A strand glutamate, set between an isoleucine and a valine, is the most distinctive residue of this acidic site on a DUF7716 domain-containing protein from Pseudomonas. The binder is a 124-residue nanobody, numbered sequentially along its chain. All structures and outcomes here come from prediction rather than measurement.

Target sequence: MLMSKINTKESTTIASVIEAVQSGSVNIDDLCVYAEEDVDDISLELICYLDEYPTVSGDIEVFSDFVVSNNLELVYYGQQFKDVVINVLSQKKSASLEEVLSALNYYLENDDFLEVN

Starting nanobody: QVQLQESGGGLVQTGGSLRLSCKASGRTRRLKIMAWSRQAPGKQREFVASIILKDGSTYYSGSVKGRFTVSRDNAKETVYLQMNDLKPEDSAVYYCAALKFYYSLSKNSRNTYWGRGTQVTVSS

A model of the two together, with the target as the first chain:
């Protein structure tokens, strides 16, 4: 039974987003990951939302009405999220959620891909 | 959290120079950009200059390009704004900002940290 569908503007978890990206059931290239609070590191349990990239007006980022009205914080660009997940799986097809999470946090800090194994 | 401490402001004559500093402390490891903005009385805060911490790339507003230089000392977690050929219209409170993402300079973003500001006054 296929269970997980990830819809924009609905609460989910980082774990669910990772699984959906791994399975190909969501393409987040044109989306960002948002959370209700500012975090340095993401966790598998972090409640998050997928929504559009901000647009730029002059020198200012303009977030969607959903992001603004719910006071959400940008935590990950979707293109980068997907790139990290794909990179981990190219190194280790059997990578655990924790291993993918570690790579995601590594990328946030280092702007680089974690070597797995 | 990140704390930002500006210093180096003051009174200077037209044509003079000042060097501002901004030291970042606290949880600095996710910072990507440090930037300077300024706000004159009765005006909106405006972008002045920024620097990407990883590679040192710099960006300037048109009003300061060629006169101001932003630089960094990552070991001291400090950025500088060298301001040359100062004009009365440069008078403002100068704010340091630090950003966790490459696209955000919004004052109200929780991913942007702001200092308390330092006053620069350029006399005729």
């Amino acid at each position: 039974m296929l269970m997980s569908k990830i819809n924009t503007k609905e609460s989910t978890t980082i774990a669910s987003v990772i699984e959906a990206v791994q399975s190909g059931s969501v393409n987040i290239d044109d989306l960002c990951v948002y959370a209700e609070e500012d975090v340095d590191d993401i966790s598998l349990e972090l409640i998050c939302y997928l929504d559009e990239y901000p647009t730029v007006s002059g020198d200012i980022e303009v977030f969607s009405d959903f992001v603004v009205s719910n006071n959400l914080e940008l935590v990950y660009y979707g293109q980068q999220f997907k790139d990290v997940v794909i990179n981990v799986l190219s190194q280790k097809k059997s990578a655990s959620l924790e291993e993918v999470l570690s790579a995601l946090n590594y990328y946030l800090e280092n702007d680089d891909f974690l070597e797995v194994n | 959290q990140v704390q930002l401490q500006e210093s180096g402001g003051g009174l200077v004559q037209t044509g003079g120079s000042l060097r501002l500093s901004c030291k970042a402390s606290g949880r600095t490891r996710r910072l990507k950009i440090m930037a300077w903005s300024r706000q004159a009385p009765g005006k909106q805060r405006e972008f002045v200059a920024s620097i990407i911490l990883k590679d040192g790339s710099t960006y300037y507003s048109g009003s300061v390009k060629g006169r101001f230089t932003v630089s960094r000392d990552n070991a001291k977690e400090t950025v500088y704004l060298q301001m040359n050929d100062l004009k009365p219209e440069d008078s403002a409170v100068y704010y340091c900002a630090a950003l966790k993402f490459y696209y955000s300079l919004s004052k109200n973003s929780r991913n942007t940290y702001w200092g308390r500001g330092t006053q620069v006054t350029v006399s005729s």

Each candidate is built from the incumbent, the best design so far. Mutations always refer to the binder, whose starting position on the target is uncertain.

## Candidate 1: Y102R, Y103G, T112V

The predicted effect of Y102R, Y103G and T112V on binding, judged against the incumbent, is a reduction. CDR3 loses two aromatic rings and a threonine hydroxyl, but neither design docks reliably, so contacts cannot apportion the loss.

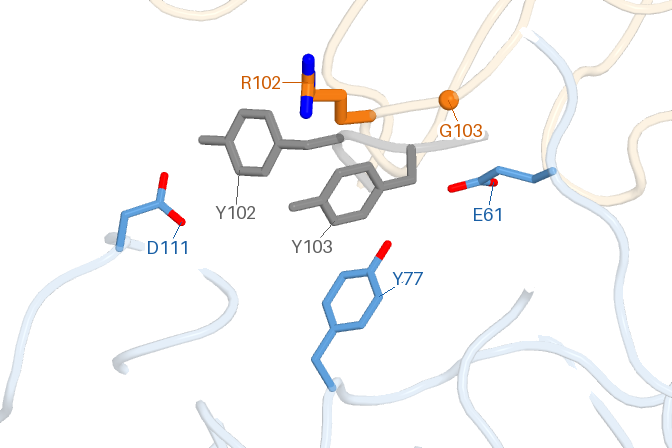
Y102R and Y103G near target E61, Y77 and D111, with old side chains gray, new ones orange and target residues blue. The close-ups each come from a single predicted structure, whose polar contacts are dashed; a bond that most other predictions lack is treated as absent in the text.

## Candidate 2: R27P

The R27P variant is predicted to be a weaker binder than the incumbent. Proline removes a charge and restricts the CDR1 backbone, although placement remains too uncertain to show whether either matters.

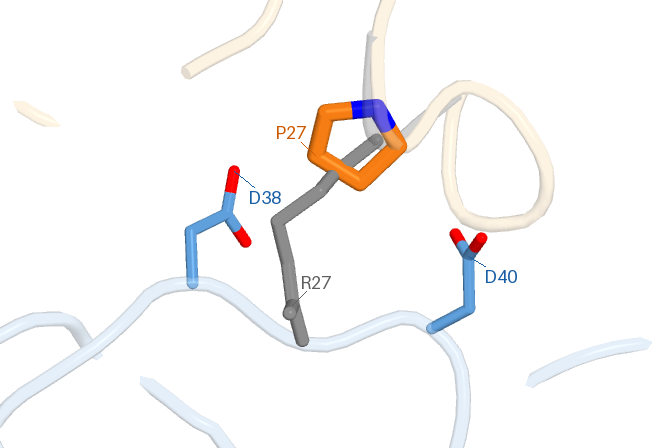
R27P near target D38 and D40, with the old binder superposed on the new pose.

## Candidate 3: R30K

With R30K applied, modelled binding is reduced. This CDR1 mutation keeps the positive charge but gives up arginine's broader hydrogen-bonding group. No dependable contacts are available to explain the result.

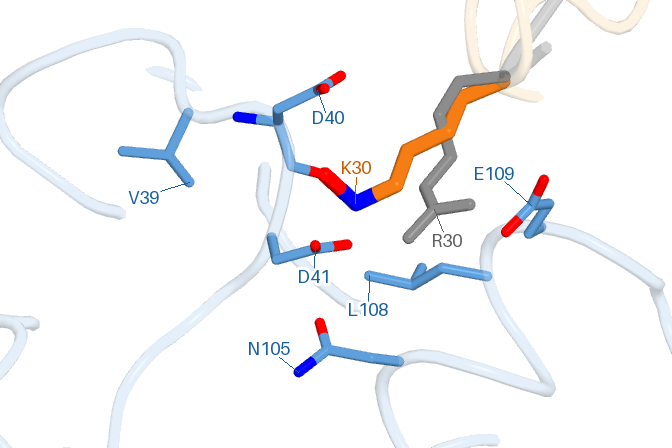
R30K near target D40, D41, L108 and E109.

## Candidate 4: R29Y, R30N, F101L

With the incumbent as the baseline, R29Y, R30N and F101L lower predicted affinity. Removing two CDR1 charges could lessen attraction to an acidic target, but CDR3 also loses a ring and the pose is unresolved. The starting design is retained.

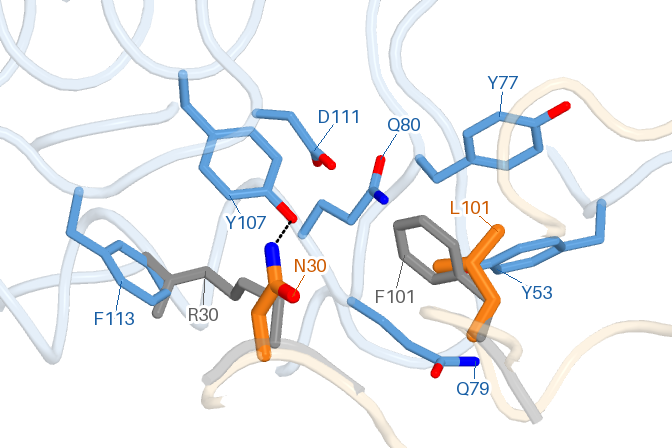
R30N and F101L near target Y77, Y107 and D111, with the old binder superposed on the new pose.

## Candidate 5: R27N

R27N renders the binder more potent at binding the target in the prediction. The complex now has a defined pose, in which N27 of CDR1 lies against target D40 and hydrogen-bonds to it. A short amide may suit this loop aspartate better than arginine or proline does. R27N is carried forward.

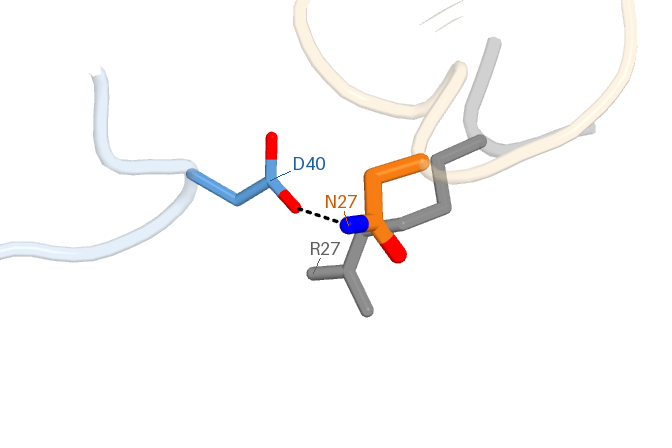
R27N beside target D40.

## Candidate 6: R110Y, N111D, Y113F

R110Y, N111D and Y113F greatly weaken predicted binding. In the incumbent's CDR3, R110 rests against target N71 and E73 and hydrogen-bonds to the L72 backbone. N111 grazes target F63, E73 and L74, while Y113 hydrogen-bonds to D38.

The variant cannot be placed reliably. Losing a cation and adding an anion near target E73 is a plausible cause, though the three mutations are not separated.

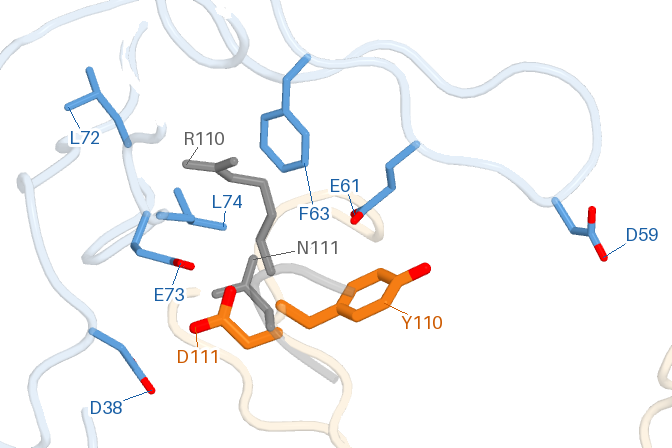
R110Y and N111D near target F63, L72, E73 and L74, with the variant superposed on the earlier pose.

## Candidate 7: S104L

The computed effect of S104L on binding is an improvement. S104 in CDR3 has no persistent partner, whereas leucine reaches target D59. The larger nonpolar side chain probably covers surface that serine leaves open. S104L joins the incumbent.

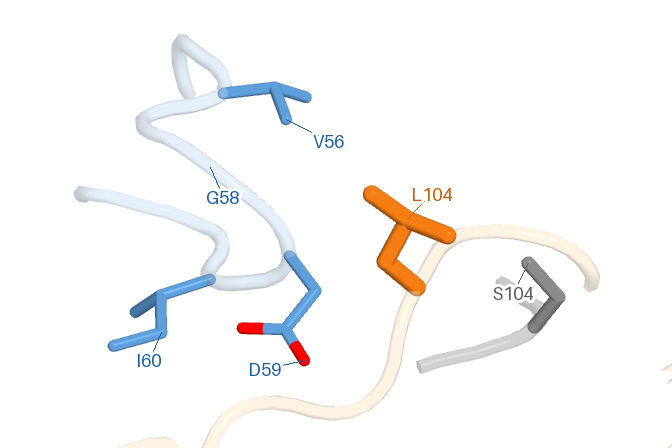
S104L near target V56, D59 and I60.

## Candidate 8: F101H, Y103G, K107E

The variant with F101H, Y103G and K107E is predicted to be a much stronger binder. All three lie in CDR3. F101 contacts target L74, V75 and Y77; histidine keeps L74 and Y77 and adds a hydrogen bond to E61, as a polar ring can. Y103 lies against target E61 and Y77, which glycine only brushes, and E107 makes less contact with target I60 than K107 does.

Elsewhere, the backbones of binder Y102 and Q1 gain hydrogen bonds to target Y77 and D38, respectively, and L104 shifts from target D59 to V56. Hydrogen bonds from binder K32 to the target E109 backbone and from Y113 to target D38 disappear.

The loop appears to resettle, but no single mutation can be credited, and Y103G also occurs in the unsuccessful candidate 1. All three are carried forward.

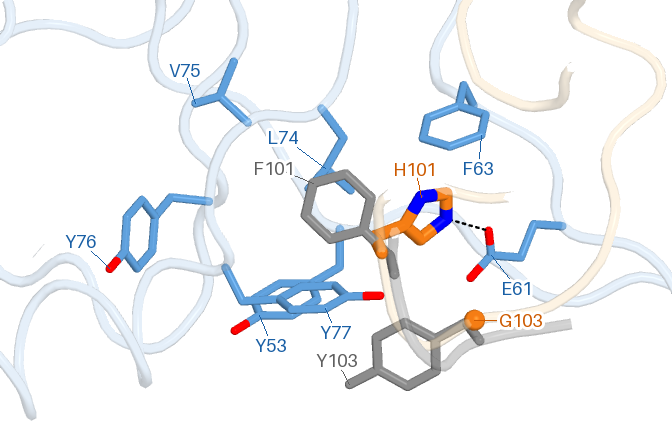
F101H and Y103G near target E61, L74, V75 and Y77.

## Candidate 9: N108D

With N108D applied, predicted binding is roughly maintained. Both side chains at this CDR3 position skim target F63, V68 and L72, and aspartate also grazes V67. Binder R110 gains a hydrogen bond to the target A35 backbone but loses its packing against L72. Position 108 seems peripheral enough to tolerate the charge, and the incumbent stands.

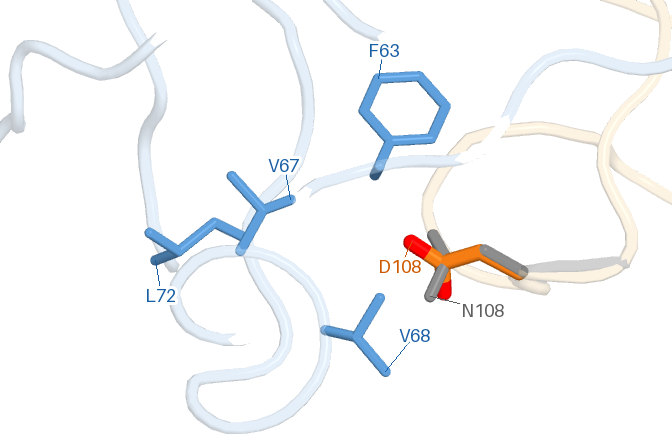
N108D near target F63, V67, V68 and L72.

## Candidate 10: L105I

L105I keeps computed affinity near baseline. Either residue pairs its CDR3 backbone with that of target E61 through a hydrogen bond, which may explain why the isomers are interchangeable. Binder F47 and L104 gain contact with target D59 without evident benefit, and L105 stays.

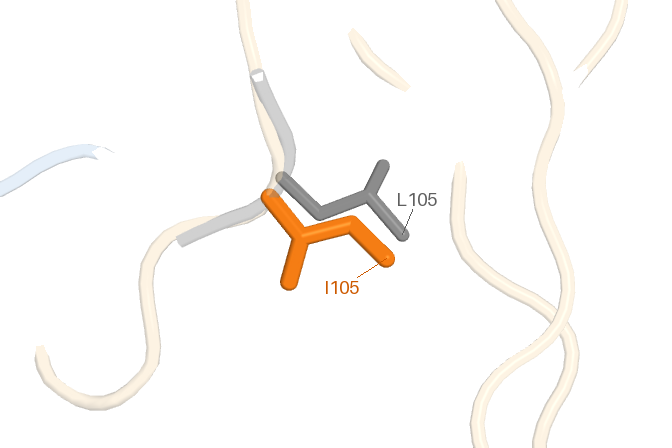
L105I, with no target residue close enough to be drawn.

## Candidate 11: L105R

L105R renders the binder far less potent at binding the target in the model. The defined pose is lost, and with it any evidence of the backbone bond to target E61. Because leucine and isoleucine both serve, the loop may need a nonpolar side chain here, though the contacts do not show why.

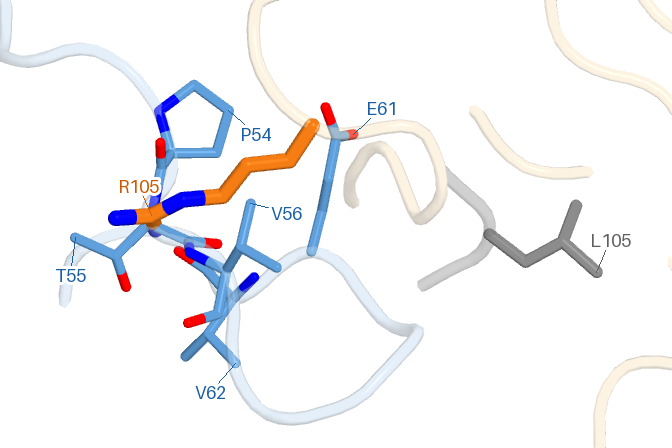
L105R near target V56, E61 and V62, with the variant superposed on the earlier pose.

## Candidate 12: S106D

S106D weakens predicted binding. S106 in CDR3 sits against target E61 and F63 and hydrogen-bonds to the E61 backbone. Aspartate keeps the packing but loses that bond, and its charge probably clashes with the glutamate. New contacts from binder L104 to target D59 and from Y113 to target E73 do not compensate.

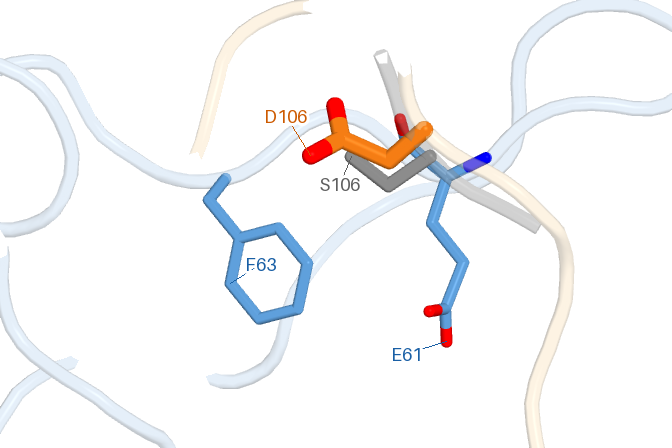
S106D beside target E61 and F63.

## Candidate 13: R110K

The predicted effect of R110K on binding is essentially neutral. Like arginine, lysine lies along target N71, L72 and E73 and hydrogen-bonds to the E36 and N71 backbones. The salt bridge to E73 disappears, suggesting that it matters less than a long, positive hydrogen-bond donor does. R110 is retained.

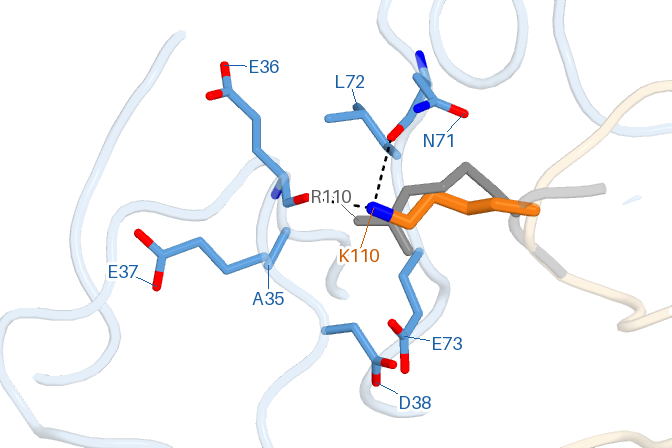
R110K near target E36, N71, L72 and E73.

## Candidate 14: R29L, L104I, S106R

The variant with R29L, L104I and S106R is expected to be a far weaker binder, and its placement is no longer reliable. In the incumbent, R29 of CDR1 forms salt bridges with target D41 and E109, which leucine cannot reproduce. L104 covers target V56, I60 and E61, and S106 bonds to the E61 backbone. Altered branching at 104 or added bulk at 106 could also disturb the fit, so the cause remains open.

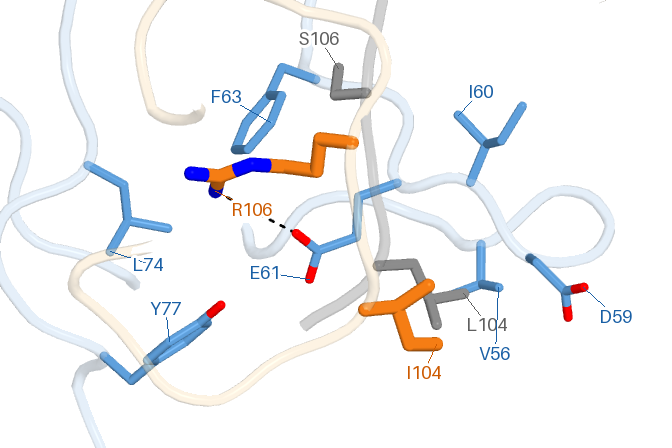
L104I and S106R near target V56, I60, E61 and F63.

## Candidate 15: L104M

With L104M applied, modelled binding is about the same. Methionine preserves the contacts with target V56, I60 and E61 and the backbone hydrogen bond to E61, while also reaching D59. A flexible nonpolar chain apparently fills this space as well as leucine, and the incumbent is unchanged.

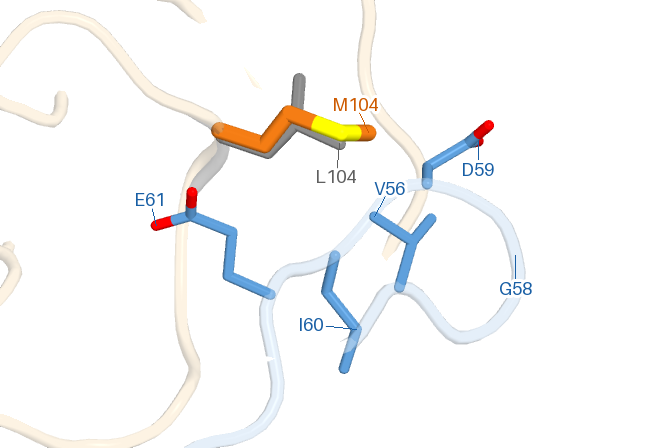
L104M near target V56, D59, I60 and E61.

## What the predictions favor

The best design is candidate 8, which carries R27N, F101H, Y103G, S104L and K107E. It has a confidently modelled interface and is predicted to bind far better than the start.

Final nanobody: QVQLQESGGGLVQTGGSLRLSCKASGNTRRLKIMAWSRQAPGKQREFVASIILKDGSTYYSGSVKGRFTVSRDNAKETVYLQMNDLKPEDSAVYYCAALKHYGLLSENSRNTYWGRGTQVTVSS

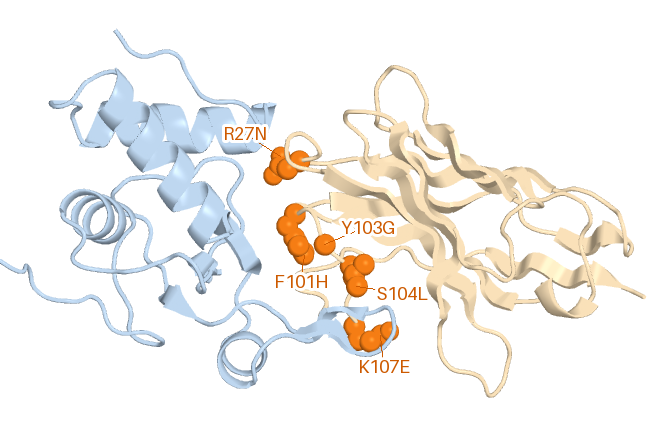
The final complex, with the target pale blue, the binder pale orange and mutated side chains as orange spheres.

The predictions favor a CDR3 fitted closely around target E61. Binder H101 offers a polar ring that bonds to E61 while contacting L74 and Y77, and the backbones of residues 104 and 105 also bond to E61. Leucine or methionine suits position 104, leucine or isoleucine suits 105, and a small hydroxyl suits 106. Nearby, binder N111 bonds to the target L72 and L74 backbones, and position 110 accepts arginine or lysine.

Basic side chains meet the surrounding acids: binder R29 and R30 pair with target D41 and E109, K32 and K54 with D111, and K100 with D38 and E73. Asparagine is preferred at binder position 27, although it is not among the final interface's main contacts.

Positive charge helps only in the right places. The predictions argue against arginine at 105, aspartate at 106, proline at 27 and lysine at 30, the last two judged only on uncertain poses. Combinations that strip the charge from R29, R30 or R110 are also best avoided.